# Substitutions in a minibinder against a bacterial GIY-YIG protein

The target was a bacterial protein containing a GIY-YIG domain, a compact fold known from many nucleases. Its binding site spanned strands, helices and loops, mixing aromatic side chains with charged ones. The binder was a helical protein of 87 residues. All structures and binding effects described here were inferred by computation, and none was measured.

Target sequence: MKDYYVYILLCNDGSYYTGMTSNMDARLWQHNNAYFPECYTASRLPLKLVYQTTFSDKYQAFDFEHRIKGWSRKKKQALISVDWNALSKVNN

Starting binder: MAERLVRQLQNLDPETIPYDAFIAFARFVRRVIRELRREGRRADARRLARLLRRVIRAAIDYYSGSPSSRGRVRRLQRLLAAVERLL

Predicted structure:
């Protein structure tokens, strides 16, 4: 089964970039190397991965990406904060 | 320039690159194709156009079937038609 990742990067100018990919490692490499210099993130390095979630269903991933791409900065920040809080609750 | 774009198009996977990044790259390649035609470099222009057509078709297939991607598919179809006019 293939996984589909929806992610948010924090750009150097403070903006957020929302993307979707089935190959997170390859896509992060492309971002970090400005492989496509015409793209939004290429002029906003360095980038920080601040949110990631995984779907097994391509169409659910498309729906989620489309939805959060339209969200305000405040809504994106809330999403990022929820994931951060969930991670901080993990006991070793 | 043309060699770099050929390699990028040959390795381009619609499932790796997000829609907005794909569109930006594809539009840039189309501008390069038009410049090559103006310079009389028809073989280079045709090679890029065929490769660009192939990846746009693959992107259409990838996004098809989702209601949330209907607008994306229509935009890709328009881009495909524009590229086919350059062949």

Every substitution was made in the binder. Each mutant was built from, and compared with, the best design up to that point, called the reference.

## Helices 1 and 2

Serine in place of Ala21, together with glutamate in place of Ala24, was predicted to make binding stronger. Both sat in helix 2. Ala21 had rested against target Cys39, whereas serine formed hydrogen bonds with target Tyr17 and Arg27. Position 24, previously just grazing the surface, now lay against Cys39 and bonded to the backbone of target Tyr40. Polar side chains probably suited these polar partners, and the mutant became the reference.

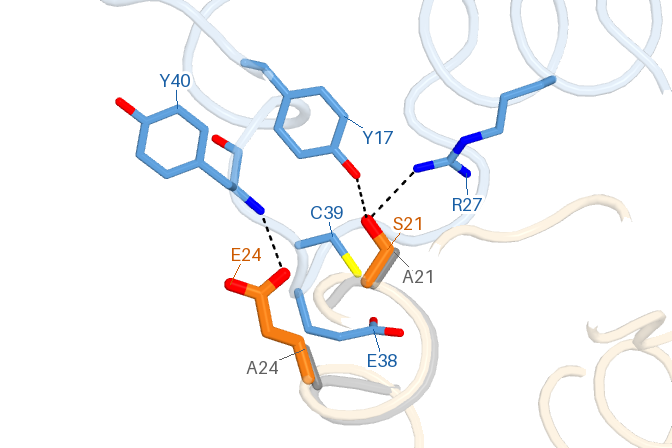
Serine and glutamate in place of Ala21 and Ala24 near target Tyr17, Arg27, Cys39 and Tyr40, with old side chains gray, new ones orange and target residues blue. The close-ups each come from a single predicted structure, whose polar contacts are dashed; some don't hold up in repeat predictions, and the text doesn't count them.

In the mutant with arginine in place of Phe28, the modelled interaction was weakened. Phenylalanine had leaned on target Glu38 from helix 2. Arginine added a salt bridge to it and reached target Pro37, but binder Glu24 lost its hold on target Cys39 and Tyr40. An attractive charge pair apparently did not repay the disturbance nearby, and it was dropped.

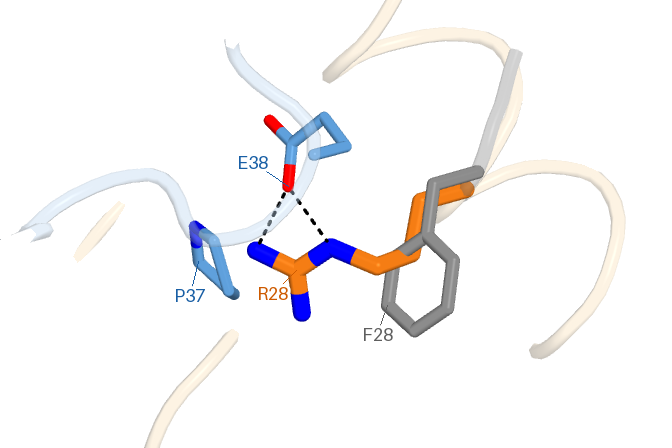
Arginine in place of Phe28, beside target Pro37 and Glu38.

With tryptophan in place of Gln8 and lysine in place of Phe25, predicted binding weakened sharply. Gln8, in helix 1, had bonded to the backbone of target Tyr35, and both original residues had touched target Phe36. The mutant could not be placed reliably on the target, so any blame on added bulk or charge remained conjecture. The reference stood.

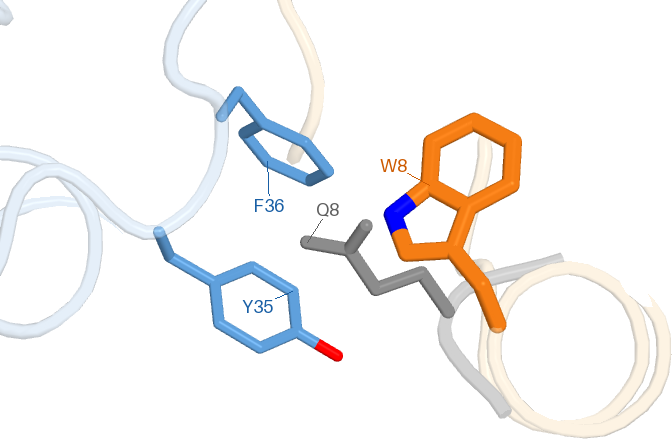
Tryptophan in place of Gln8, with target Tyr35 and Phe36.

## The loops and adjoining helices

Valine in place of Thr16, alanine in place of Ser66 and valine in place of Ser68 were together expected to make binding stronger. In the first loop, Val16 kept the backbone hydrogen bond to target Thr21 and the contact with target Arg27, though not with Ala26. Ala66, in a later loop, stayed against target Tyr59 and Phe62. In helix 4, position 68 moved from target Asp63 to Phe62 and His66. Nonpolar groups plausibly suited those rings, although binder Glu15 gave up some hydrogen bonding. All three were carried forward.

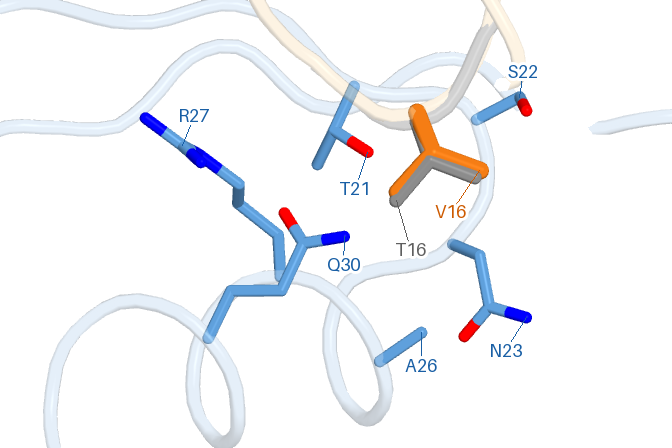
Valine in place of Thr16, near target Thr21, Ala26 and Arg27.

In the mutant with leucine in place of Ile17 and tyrosine in place of Phe25, the computed interaction was strengthened. Both still touched target Phe36, position 25 stayed against target Glu38, and binder Pro18 newly reached target Met20. Such similar contacts did not clearly explain the gain, but the pair entered the reference.

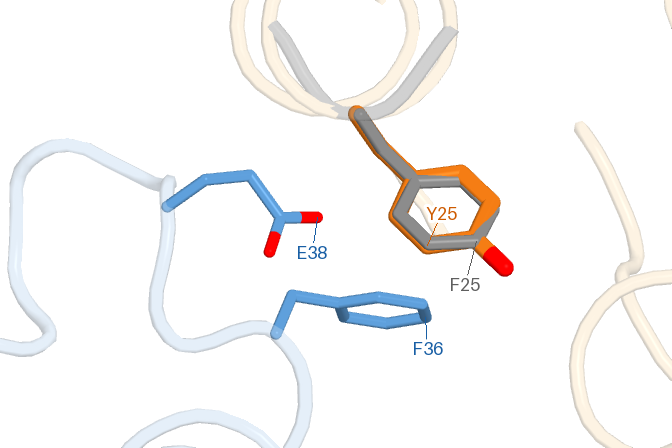
Tyrosine in place of Phe25, beside target Phe36 and Glu38.

## Position 15 and other contact points

With aspartate in place of Glu15 and phenylalanine in place of Tyr63, predicted binding fell steeply. The shorter acid in the first loop kept the salt bridge to target Lys2 but lost the backbone-to-backbone hydrogen bond with target Ser22, and binder Pro18 left target Met20. Position 63, in helix 3, still touched target Phe62. These modest changes hardly accounted for so large a loss, and neither substitution was kept.

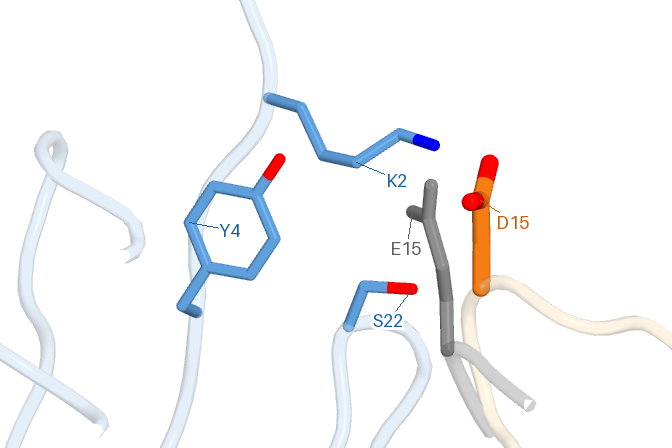
Aspartate in place of Glu15, with target Lys2, Tyr4 and Ser22.

Tyrosine in place of Glu15, combined with arginine in place of Tyr25, was predicted to make binding much weaker. The original residues had engaged target Lys2 and Ser22 at one spot, and Phe36 and Glu38 at another. No trustworthy arrangement of the complex emerged, and the mutant was discarded. Like the earlier lysine mutant, it carried a positive charge at position 25, though again not alone.

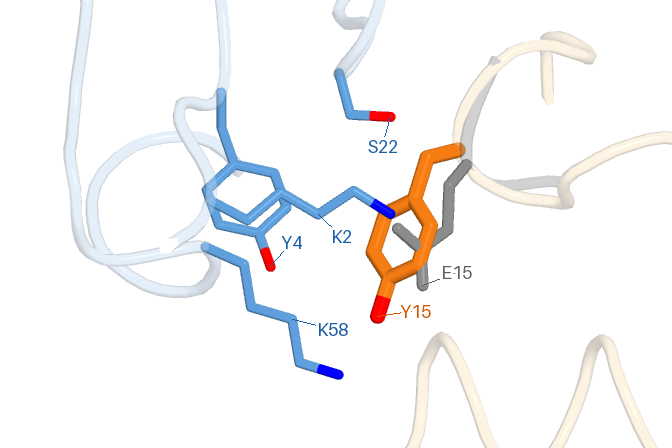
Tyrosine in place of Glu15, with target Lys2, Tyr4, Ser22 and Lys58.

In the mutant with alanine in place of both Glu15 and Phe28, the modelled interaction was about the same. Ala15 gave up the salt bridge to target Lys2 but kept its backbone bonds to target Ser22. Ala28 still touched target Glu38, while binder Val16 lost contact with target Arg27. Neither large side chain seemed essential, but the reference was unchanged.

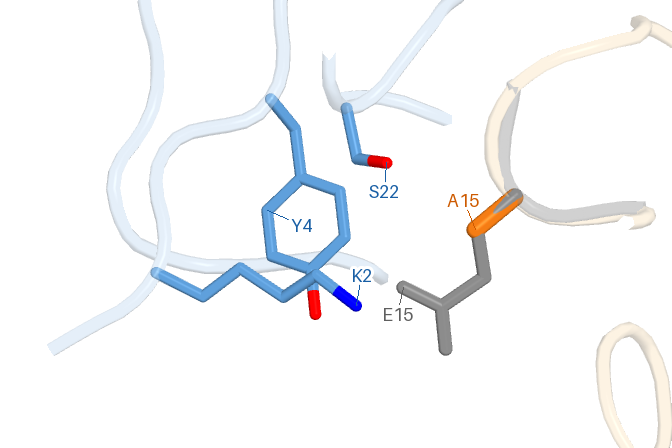
Alanine in place of Glu15, near target Lys2, Tyr4 and Ser22.

## Contacts with the aromatic patches

With phenylalanine in place of Tyr25 and alanine in place of Gly65, predicted binding weakened. Position 25 kept target Phe36 but lost Glu38. Ala65 pressed on target Tyr59, which the loop glycine had only brushed, while binder Tyr62 lost its backbone bond to target Lys58 and binder Pro18 left target Met20. The added methyl group may have disturbed the loop, though it was not tested alone. Both were rejected.

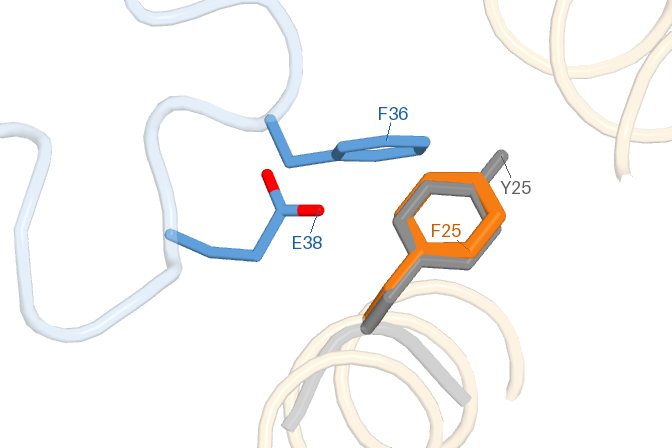
Phenylalanine in place of Tyr25, beside target Phe36 and Glu38.

Glutamine in place of Asp20, phenylalanine in place of Tyr63 and leucine in place of Ala66 were expected to make binding far weaker. Position 20, in helix 2, lost its salt bridge to target Lys69. Leu66 additionally reached target Lys58, but position 63 no longer held target Phe62, and binder Gln8, Pro18 and Glu24 also shed contacts. Lost charge pairing or crowding could have been responsible, and the mutant was set aside.

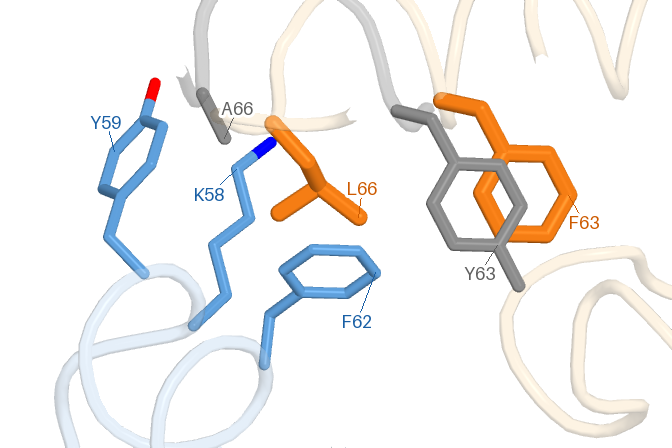
Leucine in place of Ala66 and phenylalanine in place of Tyr63, with target Lys58, Tyr59 and Phe62.

## The first loop and the surrounding helices

In the mutant with aspartate in place of Pro18, the computed interaction was strengthened. Proline had simply rested on target Gly19, Met20 and Arg27. Aspartate lay against target Tyr17 and Gly19, hydrogen-bonded to target Tyr7 and Tyr17, and formed a salt bridge with Arg27. A short acceptor evidently suited this cluster of hydrogen-bond donors. The substitution was made alone, so the gain was its own, and it joined the reference.

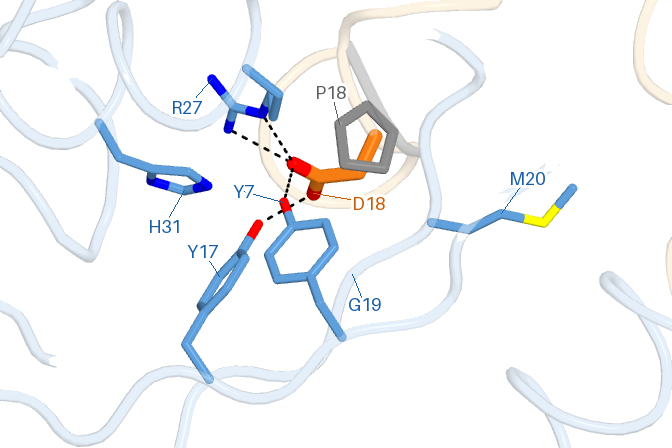
Aspartate in place of Pro18, among target Tyr7, Tyr17, Gly19, Met20 and Arg27.

With aspartate in place of Glu15 and glutamate in place of Tyr25, predicted binding weakened. This time Asp15 kept the bonds to target Lys2 and Ser22 and added one to Thr21. Glu25 touched target Phe36 but not Glu38, which may have repelled it. In helix 1, binder Arg4 lost target Pro37 and its salt bridge to Glu38, and binder Gln8 left Phe36. The reference stayed as it was.

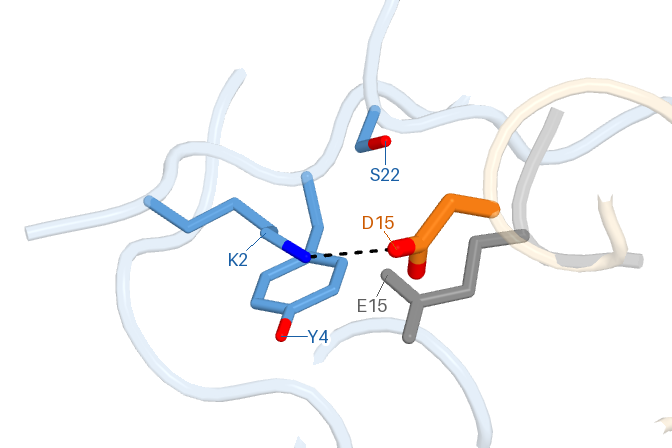
Aspartate in place of Glu15, near target Lys2, Tyr4 and Ser22.

Histidine in place of Glu15, leucine in place of Asp18 and phenylalanine in place of Tyr25 were predicted to make binding much weaker. His15 traded the salt bridge with target Lys2 for a hydrogen bond, and position 25 again lost target Glu38. Leu18 lay on target Gly19 and Met20, unable to bond with Tyr7, Tyr17 or Arg27. Losing that polar network was a likely cause, and none of the three was retained.

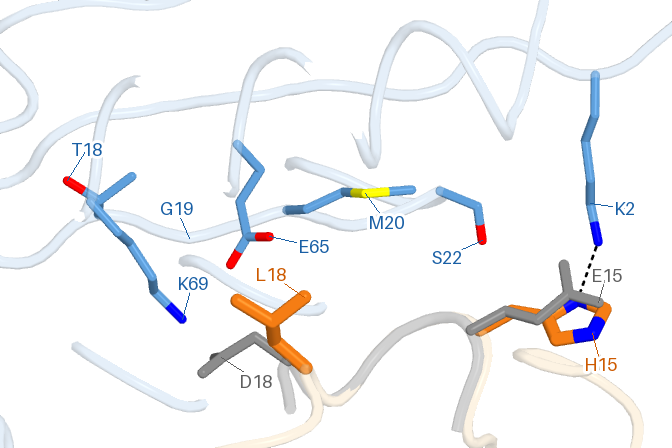
Leucine in place of Asp18 and histidine in place of Glu15, with target Lys2, Gly19, Met20 and Ser22.

In the mutant with lysine in place of Arg4, threonine in place of Gln8 and isoleucine in place of Glu15, the modelled interaction was greatly weakened. Lys4 made no lasting contact where arginine had engaged target Pro37 and Glu38. Thr8 still touched target Tyr35 and Phe36 but lacked the bond to the Tyr35 backbone. Ile15 kept target Ser22 and lost Lys2. Since alanine had been tolerated at position 15, suspicion fell on helix 1, without proof. The mutant was dropped.

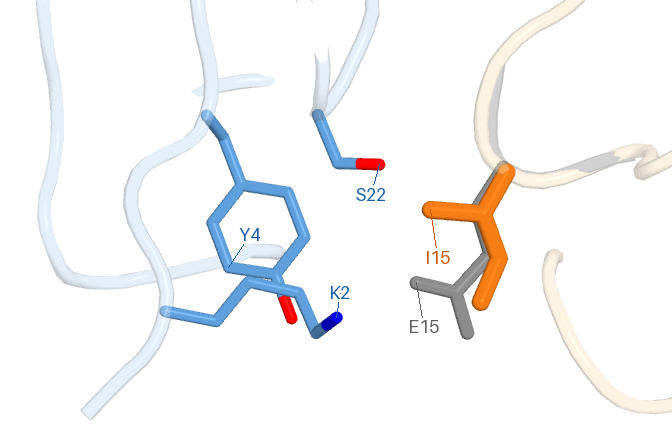
Isoleucine in place of Glu15, beside target Lys2, Tyr4 and Ser22.

With alanine in place of Glu24, predicted binding held steady. Alanine still touched target Cys39 but lost all contact with Tyr40, including the hydrogen bond. That bond thus seemed dispensable here, hinting that Ser21 had mattered more in the first mutant. The reference kept its glutamate.

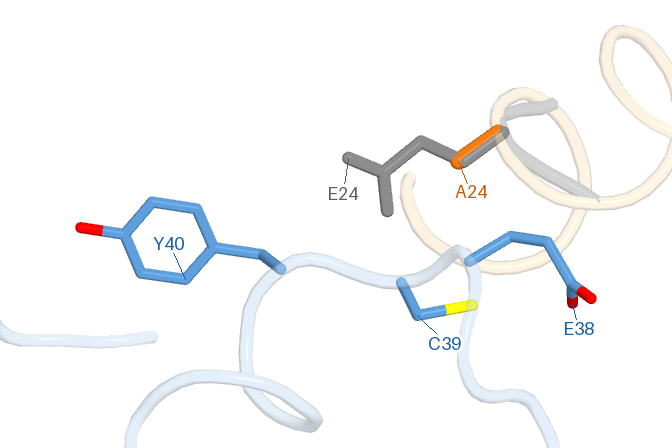
Alanine in place of Glu24, near target Glu38, Cys39 and Tyr40.

Asparagine in place of Asp18, with phenylalanine in place of Tyr25, was expected to make binding little different. Asn18 preserved the hydrogen bonds to target Tyr7 and Tyr17 and replaced the Arg27 salt bridge with another. Position 25 kept target Phe36 without Glu38. Hydrogen bonding therefore appeared to matter more than charge at position 18, and the hydroxyl at position 25 looked optional in this setting. The reference was retained.

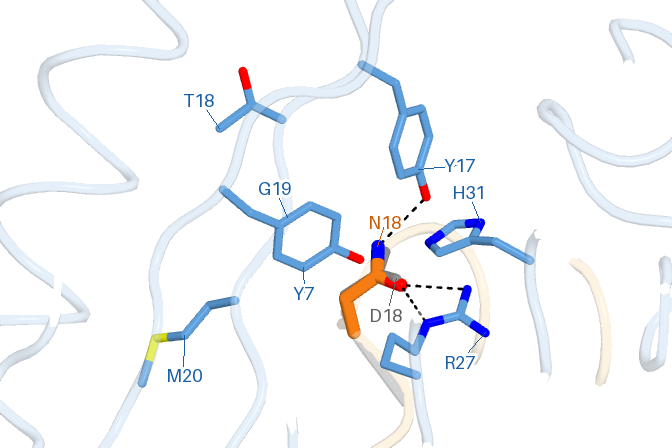
Asparagine in place of Asp18, among target Tyr7, Tyr17, Gly19 and Arg27.

In the mutant with methionine in place of Asp18 and glutamine in place of Arg72, the computed interaction was severely weakened. The binder shifted on the target, and Met18 left the polar cluster for target Tyr4, Met20, Thr21 and Ser22. In helix 4, Gln72 touched target Phe62; it escaped the like charge of target Lys69 but lost the salt bridge to target Glu65. Binder Arg4 also lost its salt bridge. Removing two polar anchors probably let the binder slide, and the mutant was rejected.

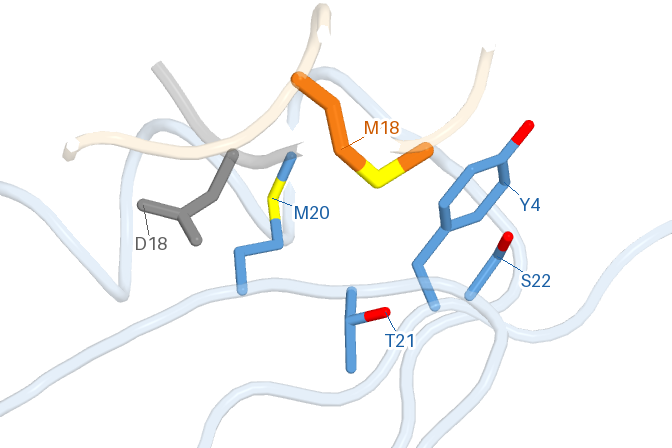
Methionine in place of Asp18, with the old binder laid onto the new pose, near target Tyr4, Met20, Thr21 and Ser22.

## What the target favored

The best design was the reference that arose with aspartate in place of Pro18. It also carried Val16, Leu17, Ser21, Glu24, Tyr25, Ala66 and Val68. Its interface was modelled with confidence, and it was predicted to bind far better than the starting binder.

Final binder: MAERLVRQLQNLDPEVLDYDSFIEYARFVRRVIRELRREGRRADARRLARLLRRVIRAAIDYYSGAPVSRGRVRRLQRLLAAVERLL

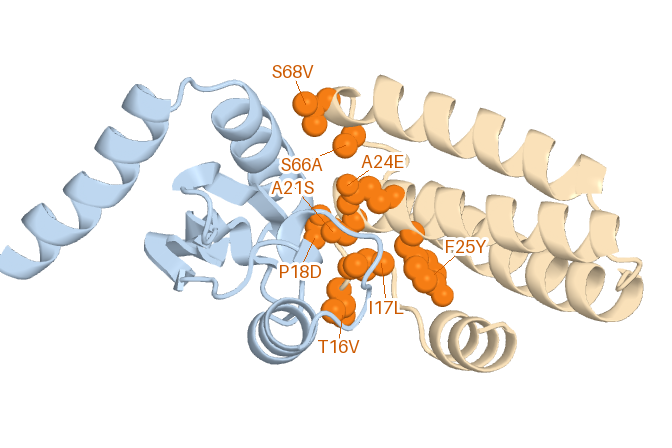
The whole final complex, with the target pale blue, the binder pale orange and side chains that differ from the start as orange spheres.

Most clearly, the predictions favored a short hydrogen-bonding residue at binder position 18, aspartate or asparagine, facing target Tyr7, Tyr17 and Arg27, with binder Ser21 alongside. They also favored leucine at 17 and an aromatic ring at 25 against target Phe36, and compact nonpolar residues at 66 and 68 against target Phe62, although these came from combined substitutions.

The backbone of binder positions 15 and 16 held target Ser22 and Thr21, while positions 15, 24 and 28 tolerated alanine. Binder Arg4, Gln8, Asp20, Tyr63 and Arg72 looked worth preserving, since every mutant that altered them fared far worse, though none was changed alone. The predictions argued against arginine at 28 and, less directly, against a charge at 25 or a long hydrophobic side chain at 18.